Changes to a minibinder against an ATP synthase delta/epsilon domain

The binder covers a surface of β-strands and adjoining loops, where hydrophobic and charged side chains lie close together. The target is an ATP synthase F1 complex delta/epsilon subunit N-terminal domain-containing protein from Pseudomonadota. All structures and binding effects here are computed estimates, still to be confirmed by experiment.

Target sequence: MANNLNLEIISLKGIVLKCDCNMAVVPSIEGELGIMYGHESVIAKLKIGQITVFDDKQNILKQIEVSGGYAEMHGADKLSVLID

Starting binder, 93 residues: DEYIERAYLVLRFDDDGDLVDVRLFFSVIEVDPDDDDDDDETLYAVRDPDDVDVELVGDTIIINVNVDGRDYRFVGTYVAVDDNYYVGKLELQ

Co-folded model of the target and the binder:
């Protein structure tokens, strides 16, 4: 996978997921937000829902329950997510 | 009127004990009591270690930060998620 999104999801229980992926969809309070490599910088406040992580063939790699937190896209390729 | 929801914190130190990465996320919500539809929410992400003052006292972490000319003091507990890598959820003091 060229041009990977570097995803890190962290909680007080530890590192929930650290991987390279094609896209992560997060449950932002403003609606679902899909983030890929090259997405502009953004901070999103998360609501109850699921983070869905996709590979480059549109398969779901992982689905993670969220009750709150923040997601931040930084630079061209780094998505950091802190959850409850 | 304004209030601040719980802040989320990540800290990373190098092997010499210097703070090399910080991520502090919080929201400031301004409530206009005369207009129910006009709650202003501003999201902050603080990433520069030079912008935060970090104090560890036992199991307690204290963060002082100045954002948009305002001083905020957050206090809470933290856990290690890896070597030199800490996560906390903090309340405004």
């Amino acid at each position: 996978m060229a041009n990977n999104l570097n995803l890190e999801i962290i909680s007080l229980k530890g590192i929930v997921l650290k991987c390279d992926c094609n896209m992560a969809v997060v449950p932002s309070i403003e609606g679902e937000l899909g983030i890929m490599y090259g997405h502009e910088s953004v901070i999103a406040k998360l609501k109850i829902g699921q983070i869905t992580v996709f590979d480059d063939k549109q398969n779901i790699l992982k689905q993670i329950e969220v009750s709150g937190g923040y997601a931040e896209m930084h630079g061209a390729d780094k998505l950091s997510v802190l959850i409850d | 009127d304004e209030y601040i929801e719980r802040a989320y914190l990540v800290l990373r130190f190098d092997d010499d004990g210097d703070l090399v990465d910080v991520r502090l996320f919080f929201s400031v919500i301004e409530v206009d009591p005369d207009d129910d539809d006009d709650d202003d929410e501003t999201l902050y992400a603080v990433r520069d270690p030079d912008d935060v003052d970090v104090e560890l006292v036992g199991d307690t972490i204290i963060i002082n930060v100045n954002v948009d000319g305002r001083d905020y003091r957050f206090v809470g507990t933290y856990v290690a998620v890896d070597d030199n890598y800490y996560v906390g959820k903090l309340e405004l003091q």

At the outset, binder Y8 and F25 rest against target Y70 and L82, while binder L43 lies on target I43, A44 and K45. Binder strands 8 and 9 cover target I10, L12 and I15, and several salt bridges join the chains. Each mutant is made from, and compared with, the best design so far, called the reference. Residues belong to the binder unless marked as the target's.

Mutant 1. Y8R+D21E+G88A on the target: probable impairment. Y8 lies against target G69, Y70, L82 and D84 and hydrogen-bonds to the last. Arginine forms a salt bridge with target D84 but covers less of this patch, so charge may be a poor substitute for the ring. Position 21 has no steady contact, and 88 only grazes target L12.

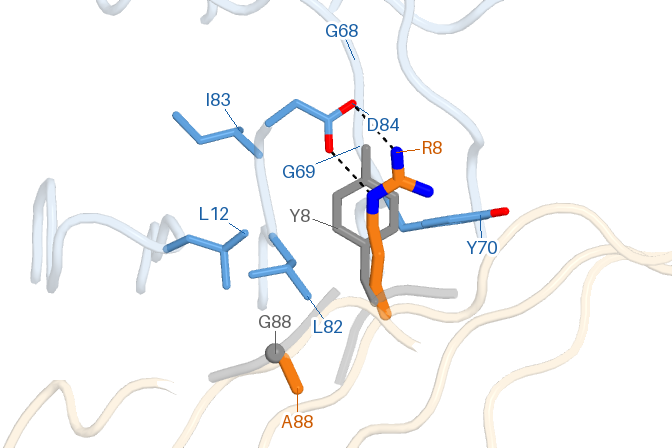
Y8R and G88A near target L12, Y70, L82 and D84, with old side chains gray, new ones orange and target residues blue. In every panel, a dashed line is a polar contact in that particular model; the text counts only contacts that most of the models share.

Mutant 2. E41Y+L43D+A45R is probably a worse binder. Y41 trades the salt bridge to target K45 for packing, and D43 keeps only target I43 of leucine's partners. R45 gains a salt bridge to target E72 and a hydrogen bond to target S41. These apparently do not offset the losses, which may include the cost of placing a carboxylate against a hydrophobic side chain.

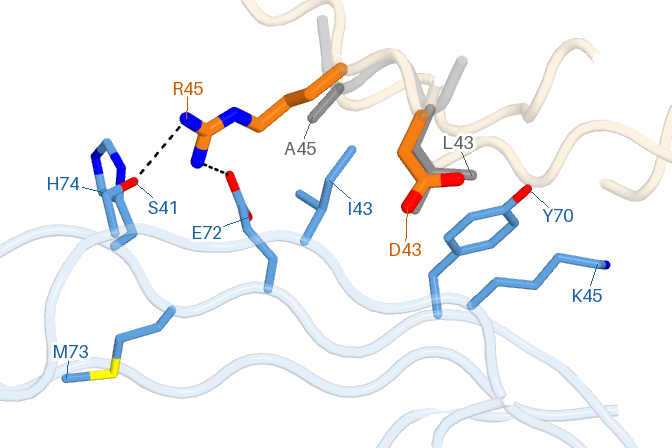
A45R and L43D beside target S41, I43, K45 and E72.

Mutant 3. With R47Q+Y85F+K89L, binding would probably be compromised. Q47 hydrogen-bonds to target E72 but gives up the salt bridge and the contact with target H74. F85 loses the hydrogen bond to target E8, and L89 the salt bridge to target D84. Each change removes a polar interaction, and their shares cannot be separated.

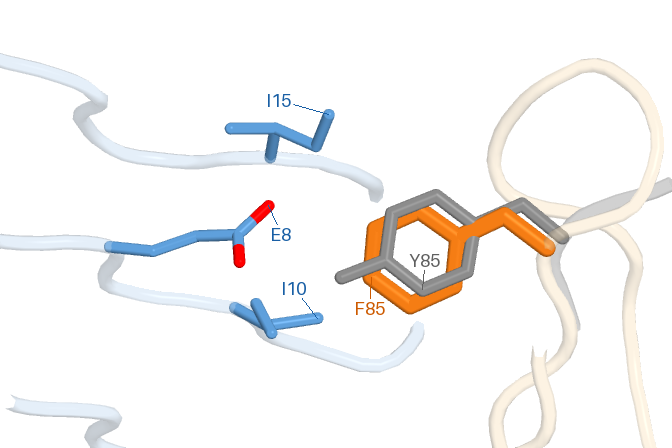
Y85F beside target E8, I10 and I15.

Mutant 4. Predicted binding after L9Y+S27R+G88S is far worse than that of the reference. Position 27 keeps its backbone hydrogen bond to target Y70 but loses the one made by serine's side chain. E41 and L43 also let go of target K45, suggesting that the long arginine disturbs this area. Positions 9 and 88 hardly reach the target, though changes there could affect the fold.

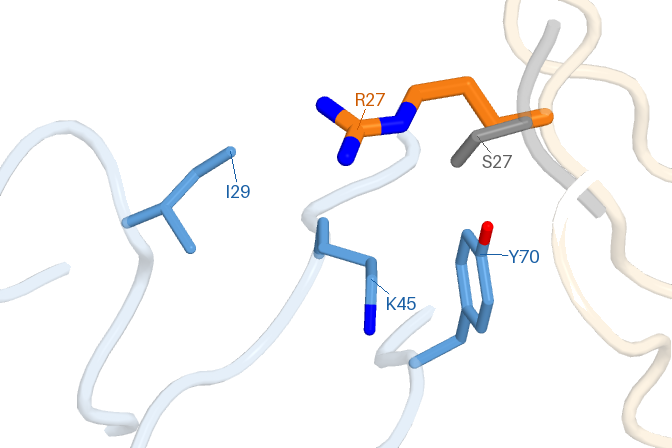
S27R beside target I29, K45 and Y70.

Mutant 5. R23M on the target: probable improvement. Arginine makes a salt bridge to target E8 and a hydrogen bond to target S80, whereas methionine packs against target S80 and L82. R47 picks up a hydrogen bond to target S80, and Y8 reaches target I83. This lone change suggests that nonpolar packing beside target L82 is worth more than the old salt bridge. The mutant becomes the reference.

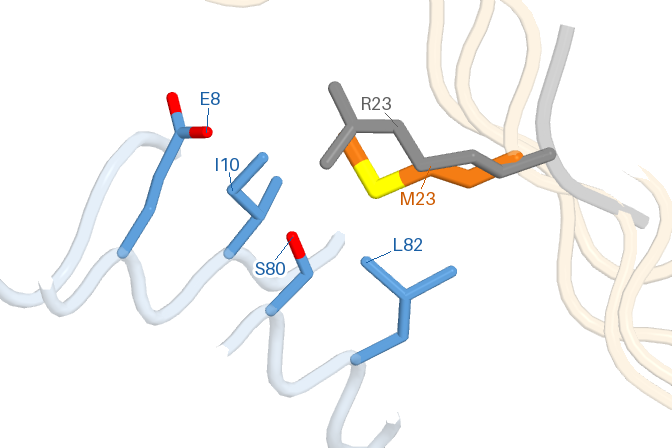
R23M among target E8, I10, S80 and L82.

Mutant 6. Y8F+L9P+F25L is probably a much worse binder. F8 lacks the hydroxyl that bonds to target D84 and slips off target G69 and I83. L25 keeps the partners of phenylalanine, though with a smaller side chain. Proline removes a backbone NH within strand 2, so a distorted sheet may add to the damage.

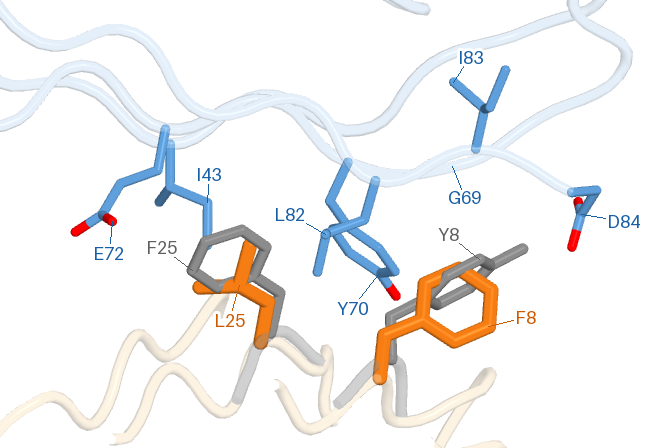
Y8F and F25L against target I43, Y70, L82 and D84.

Mutant 7. With V10A+D21E+L92Y, binding would probably be improved. A10 stays on target L82 but leaves target I10, and neither E21 nor Y92 makes steady contact. R47 gains packing on target E72 and a hydrogen bond to target H74, while Y85 loses target E8. The smaller residue at 10 may let the surfaces settle differently, but the contacts give no clear explanation. All three changes enter the reference.

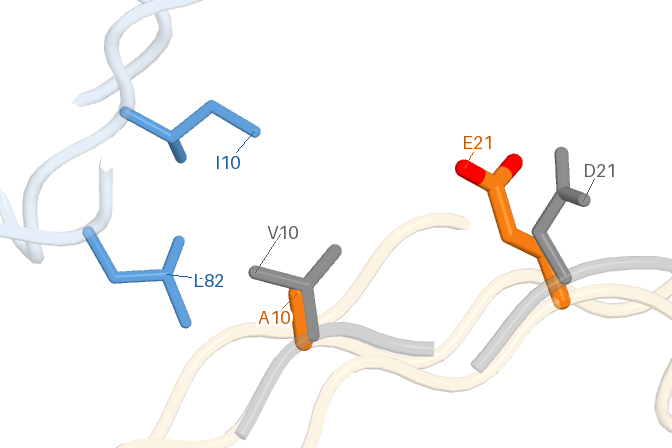
V10A and D21E, shown with target I10 and L82.

Mutant 8. Predicted binding after E5I+R47L+V87I is far worse than that of the reference. The mutant has no reliably modelled placement on the target, so new contacts cannot be read. The changes remove the charges that pair E5 with target K45 and R47 with target E72, along with R47's hydrogen bonds to target H74 and S80. That is a plausible cause, though extra bulk at 87, beside target L12, could contribute.

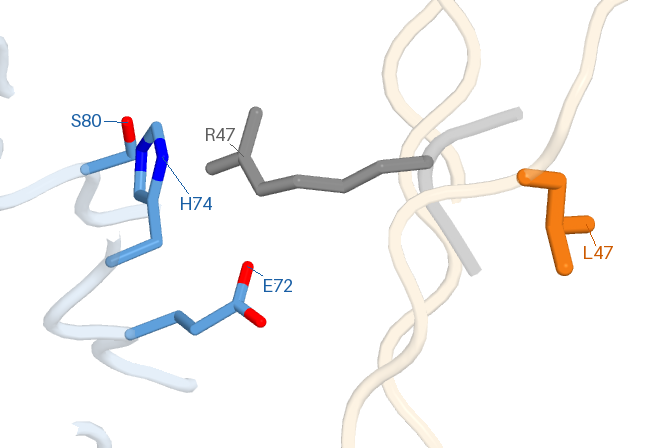
R47L laid onto the earlier design's pose, beside target E72, H74 and S80.

Mutant 9. D36P+D40E+L43F on the target: probably a wash. F43 keeps target I43 and K45, leaves A44 and reaches I29 and E30, apparently an even exchange. Positions 36 and 40 have no steady contact before or after. The reference stands.

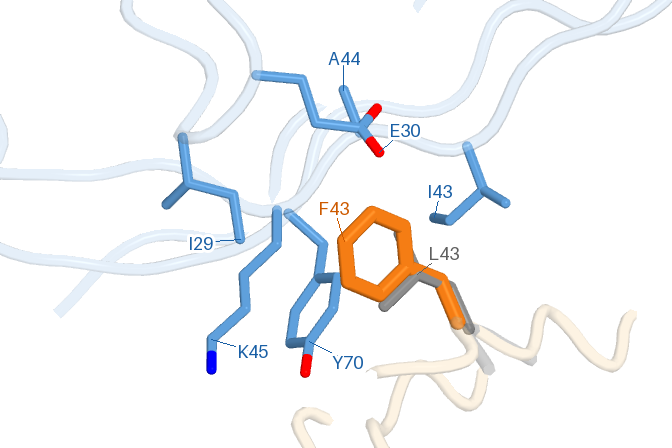
L43F among target I29, E30, I43, A44 and K45.

Mutant 10. R6N+Y8W+F26W is probably a worse binder. W8 still hydrogen-bonds to target D84 and reaches target L12, but no longer packs on target G69 or D84. The hydrogen bond alone therefore seems insufficient, and ring shape may matter too. Position 6 has no steady contact, and 26 only brushes target Y70.

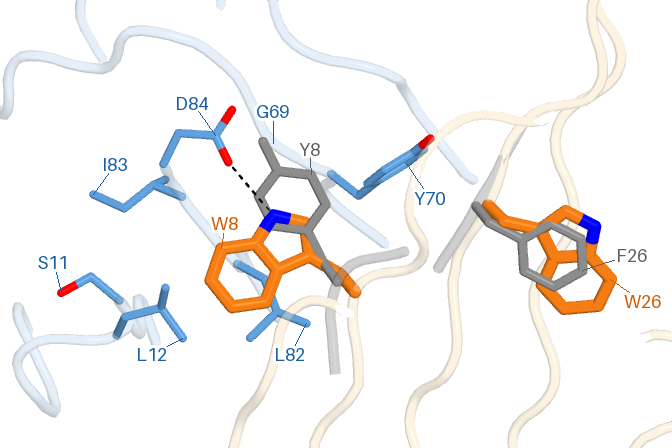
Y8W and F26W near target L12, G69, Y70, L82 and D84.

Mutant 11. With R12K+V81I+K89A, binding would probably be little affected. I81 sits on target G14 as valine does, and K12 drops a marginal contact with target E8. A89 keeps target L12 but loses the salt bridge to target D84, while Y85 regains its hydrogen bond to target E8. That salt bridge looks dispensable here. The changes are not kept.

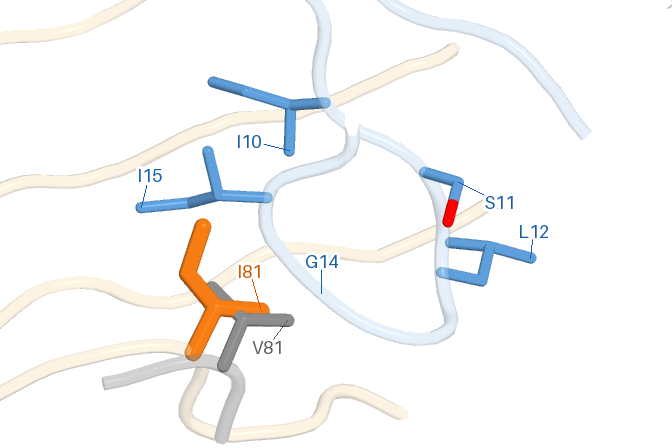
V81I near target L12, G14 and I15.

Mutant 12. Predicted binding after E5D+N84G+Y85L is better than that of the reference. D5 preserves the salt bridge to target K45, and L85 preserves the packing on target I10 and I15. Elsewhere R12 pairs with target E8, V81 reaches target L12 and D82 meets target I15. Glycine in the loop at 84, which makes no steady contact, and the smaller leucine may together let this edge fit more closely. This is the new reference.

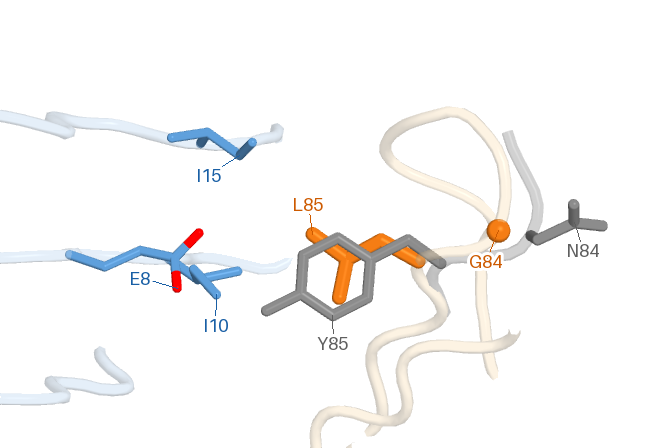
Y85L and N84G near target E8, I10 and I15.

Mutant 13. L43F on the target: probably no real difference. The ring exchanges target A44 and Y70 for I29 and E30, while R47 stops packing on target H74. Now tested alone, the change agrees with mutant 9: a larger hydrophobic residue fits without evident benefit. Leucine stays.

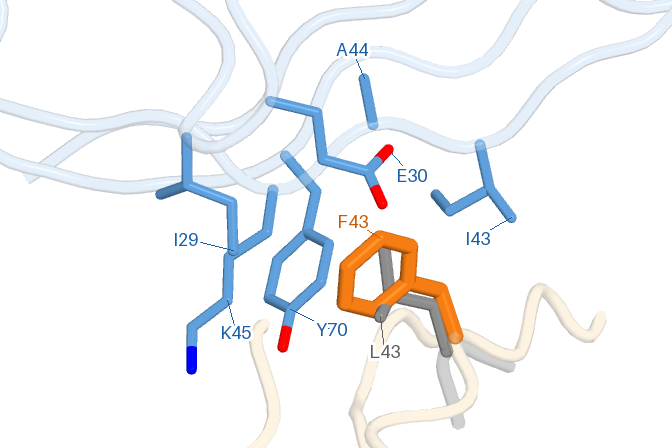
L43F with target I29, E30, I43, K45 and Y70.

Mutant 14. Y8T+F25I+R47L is probably a much worse binder. T8 retains only target Y70 and L82, I25 only target Y70, and L47 merely packs on target E72 in place of arginine's polar network. S27 also loses its hydrogen bonds to target Y70. The short, branched side chains likely cannot fill the space of the two rings, but the loss of R47 confounds that reading.

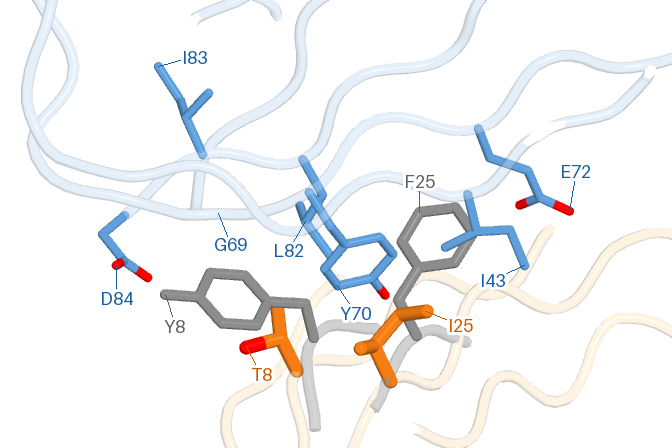
Y8T and F25I against target I43, Y70, E72, L82 and D84.

Mutant 15. With L43V+A45Y+G88I, binding would probably be severely compromised. V43 loses target I43, A44 and K45, keeping only Y70. Y45 finds no partners beyond alanine's, target I43 and E72, and I88 still just grazes target L12. Contacts from A10, R47 and V79 also disappear, as might happen if added bulk pushed the surfaces apart.

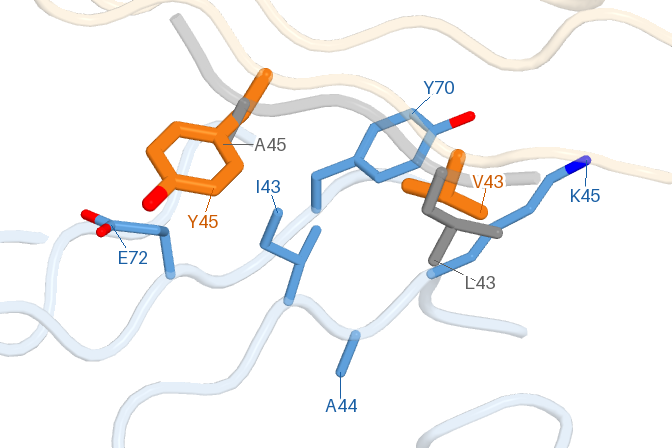
L43V and A45Y beside target I43, A44, K45, Y70 and E72.

Mutant 16. Predicted binding after F25Y+P49L+A80E is on par with that of the reference. Y25 keeps all of the ring's packing and adds a hydrogen bond to target E72, which may only repay the cost of taking the hydroxyl out of water. Positions 49 and 80 make no steady contact. Nothing is carried forward.

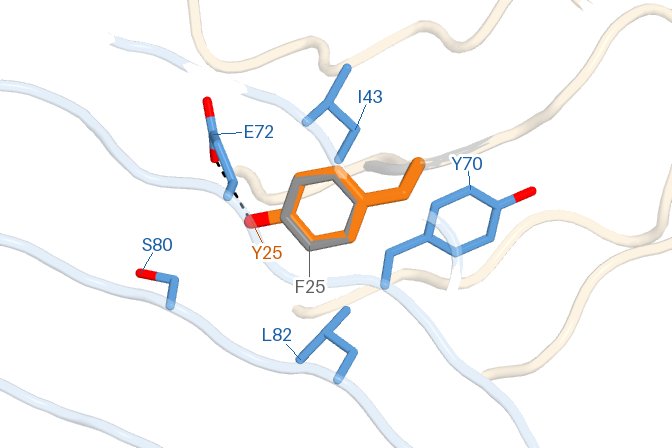
F25Y among target I43, Y70, E72 and L82.

Mutant 17. Y8F+L43A+L85D on the target: probable severe impairment. F8 keeps tyrosine's packing but loses the hydrogen bond to target D84. A43 touches only target I43, and D85 comes away from target I10 and I15, a hydrophobic pair ill suited to a carboxylate. The neighboring V81 and D82 lose contacts too, so the damage seems spread over several patches.

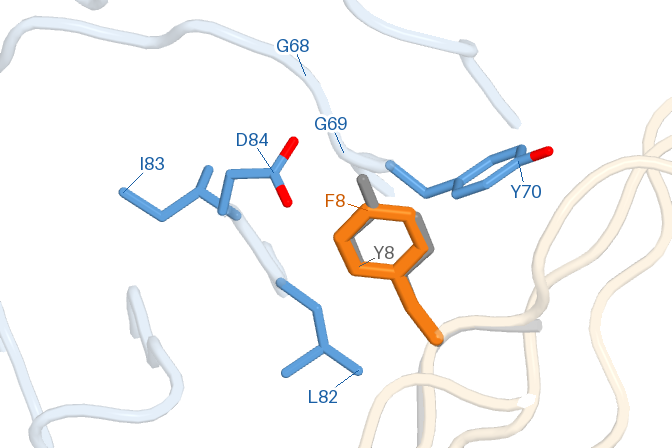
Y8F against target G68, G69, Y70, L82, I83 and D84.

Mutant 18. Y8F+L9M+L43V is probably a worse binder. F8 again packs without the hydrogen bond, V43 falls short of target A44 and K45, and M9 scarcely meets target L82. The drop is milder than in mutant 17, consistent with keeping L85 and more bulk at 43, though neither is tested separately.

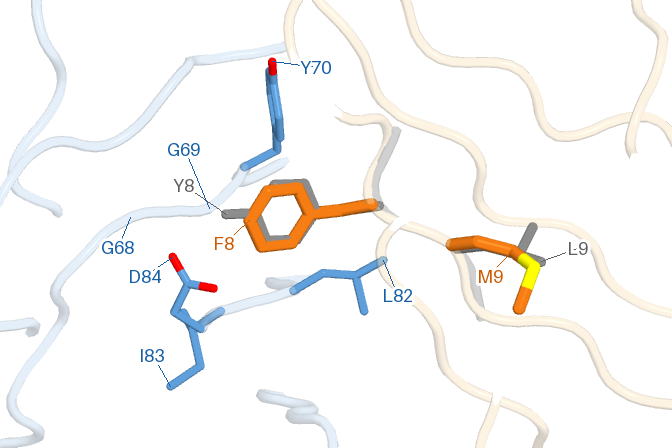
Y8F and L9M near target Y70, L82 and D84.

Mutant 19. With F26M+S27K+R47Y, binding would probably be badly compromised. K27 loses both the backbone and side-chain hydrogen bonds to target Y70, which M26 only brushes. Y47 packs on target E72 and H74 and hydrogen-bonds to the former, but cannot form the salt bridge. As in mutant 4, a long basic residue at 27 coincides with E41 and L43 releasing target K45.

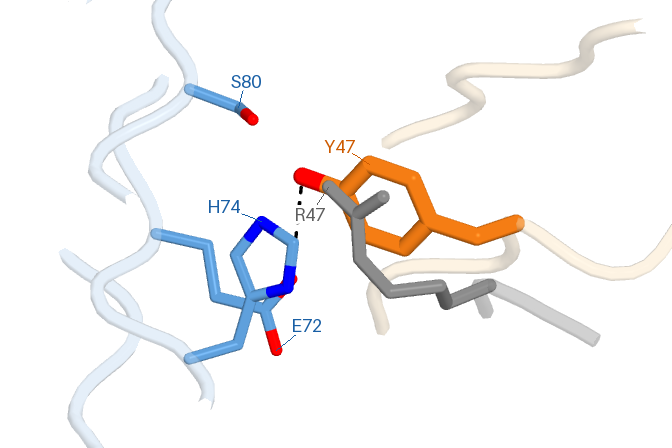
R47Y beside target E72, H74 and S80.

The best design overall is mutant 12, which carries E5D+V10A+D21E+R23M+N84G+Y85L+L92Y. It is predicted to bind far better than the starting binder, and its interface is modelled with confidence.

Final sequence: DEYIDRAYLALRFDDDGDLVEVMLFFSVIEVDPDDDDDDDETLYAVRDPDDVDVELVGDTIIINVNVDGRDYRFVGTYVAVDDGLYVGKLEYQ

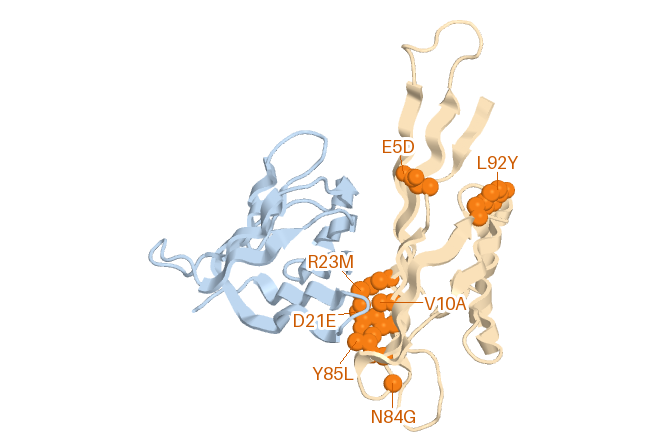
The final complex, with the target pale blue, the binder pale orange and side chains that differ from the start as orange spheres.

The predictions favor a binder that covers target I43, Y70 and L82 with well-fitted nonpolar and aromatic side chains. That means tyrosine at 8, whose hydroxyl also reaches target D84, phenylalanine or tyrosine at 25, and leucine or phenylalanine at 43. Methionine at 23 is the only gain traced to a single change. Small residues at 10 and 45 accompany this core, and a hydrophobic residue at 85 covers target I10 and I15.

Around the core, the predictions favor serine at 27 for target Y70, arginine at 47 for target E72, H74 and S80, and acidic residues at 5 and 41 for target K45. They disfavor long basic residues at 27, carboxylates at 43 or 85, smaller side chains at 25 or 43, bulk at 45, and replacing Y8 or R47. These cautions rest on combined changes, so each is less certain than the overall pattern.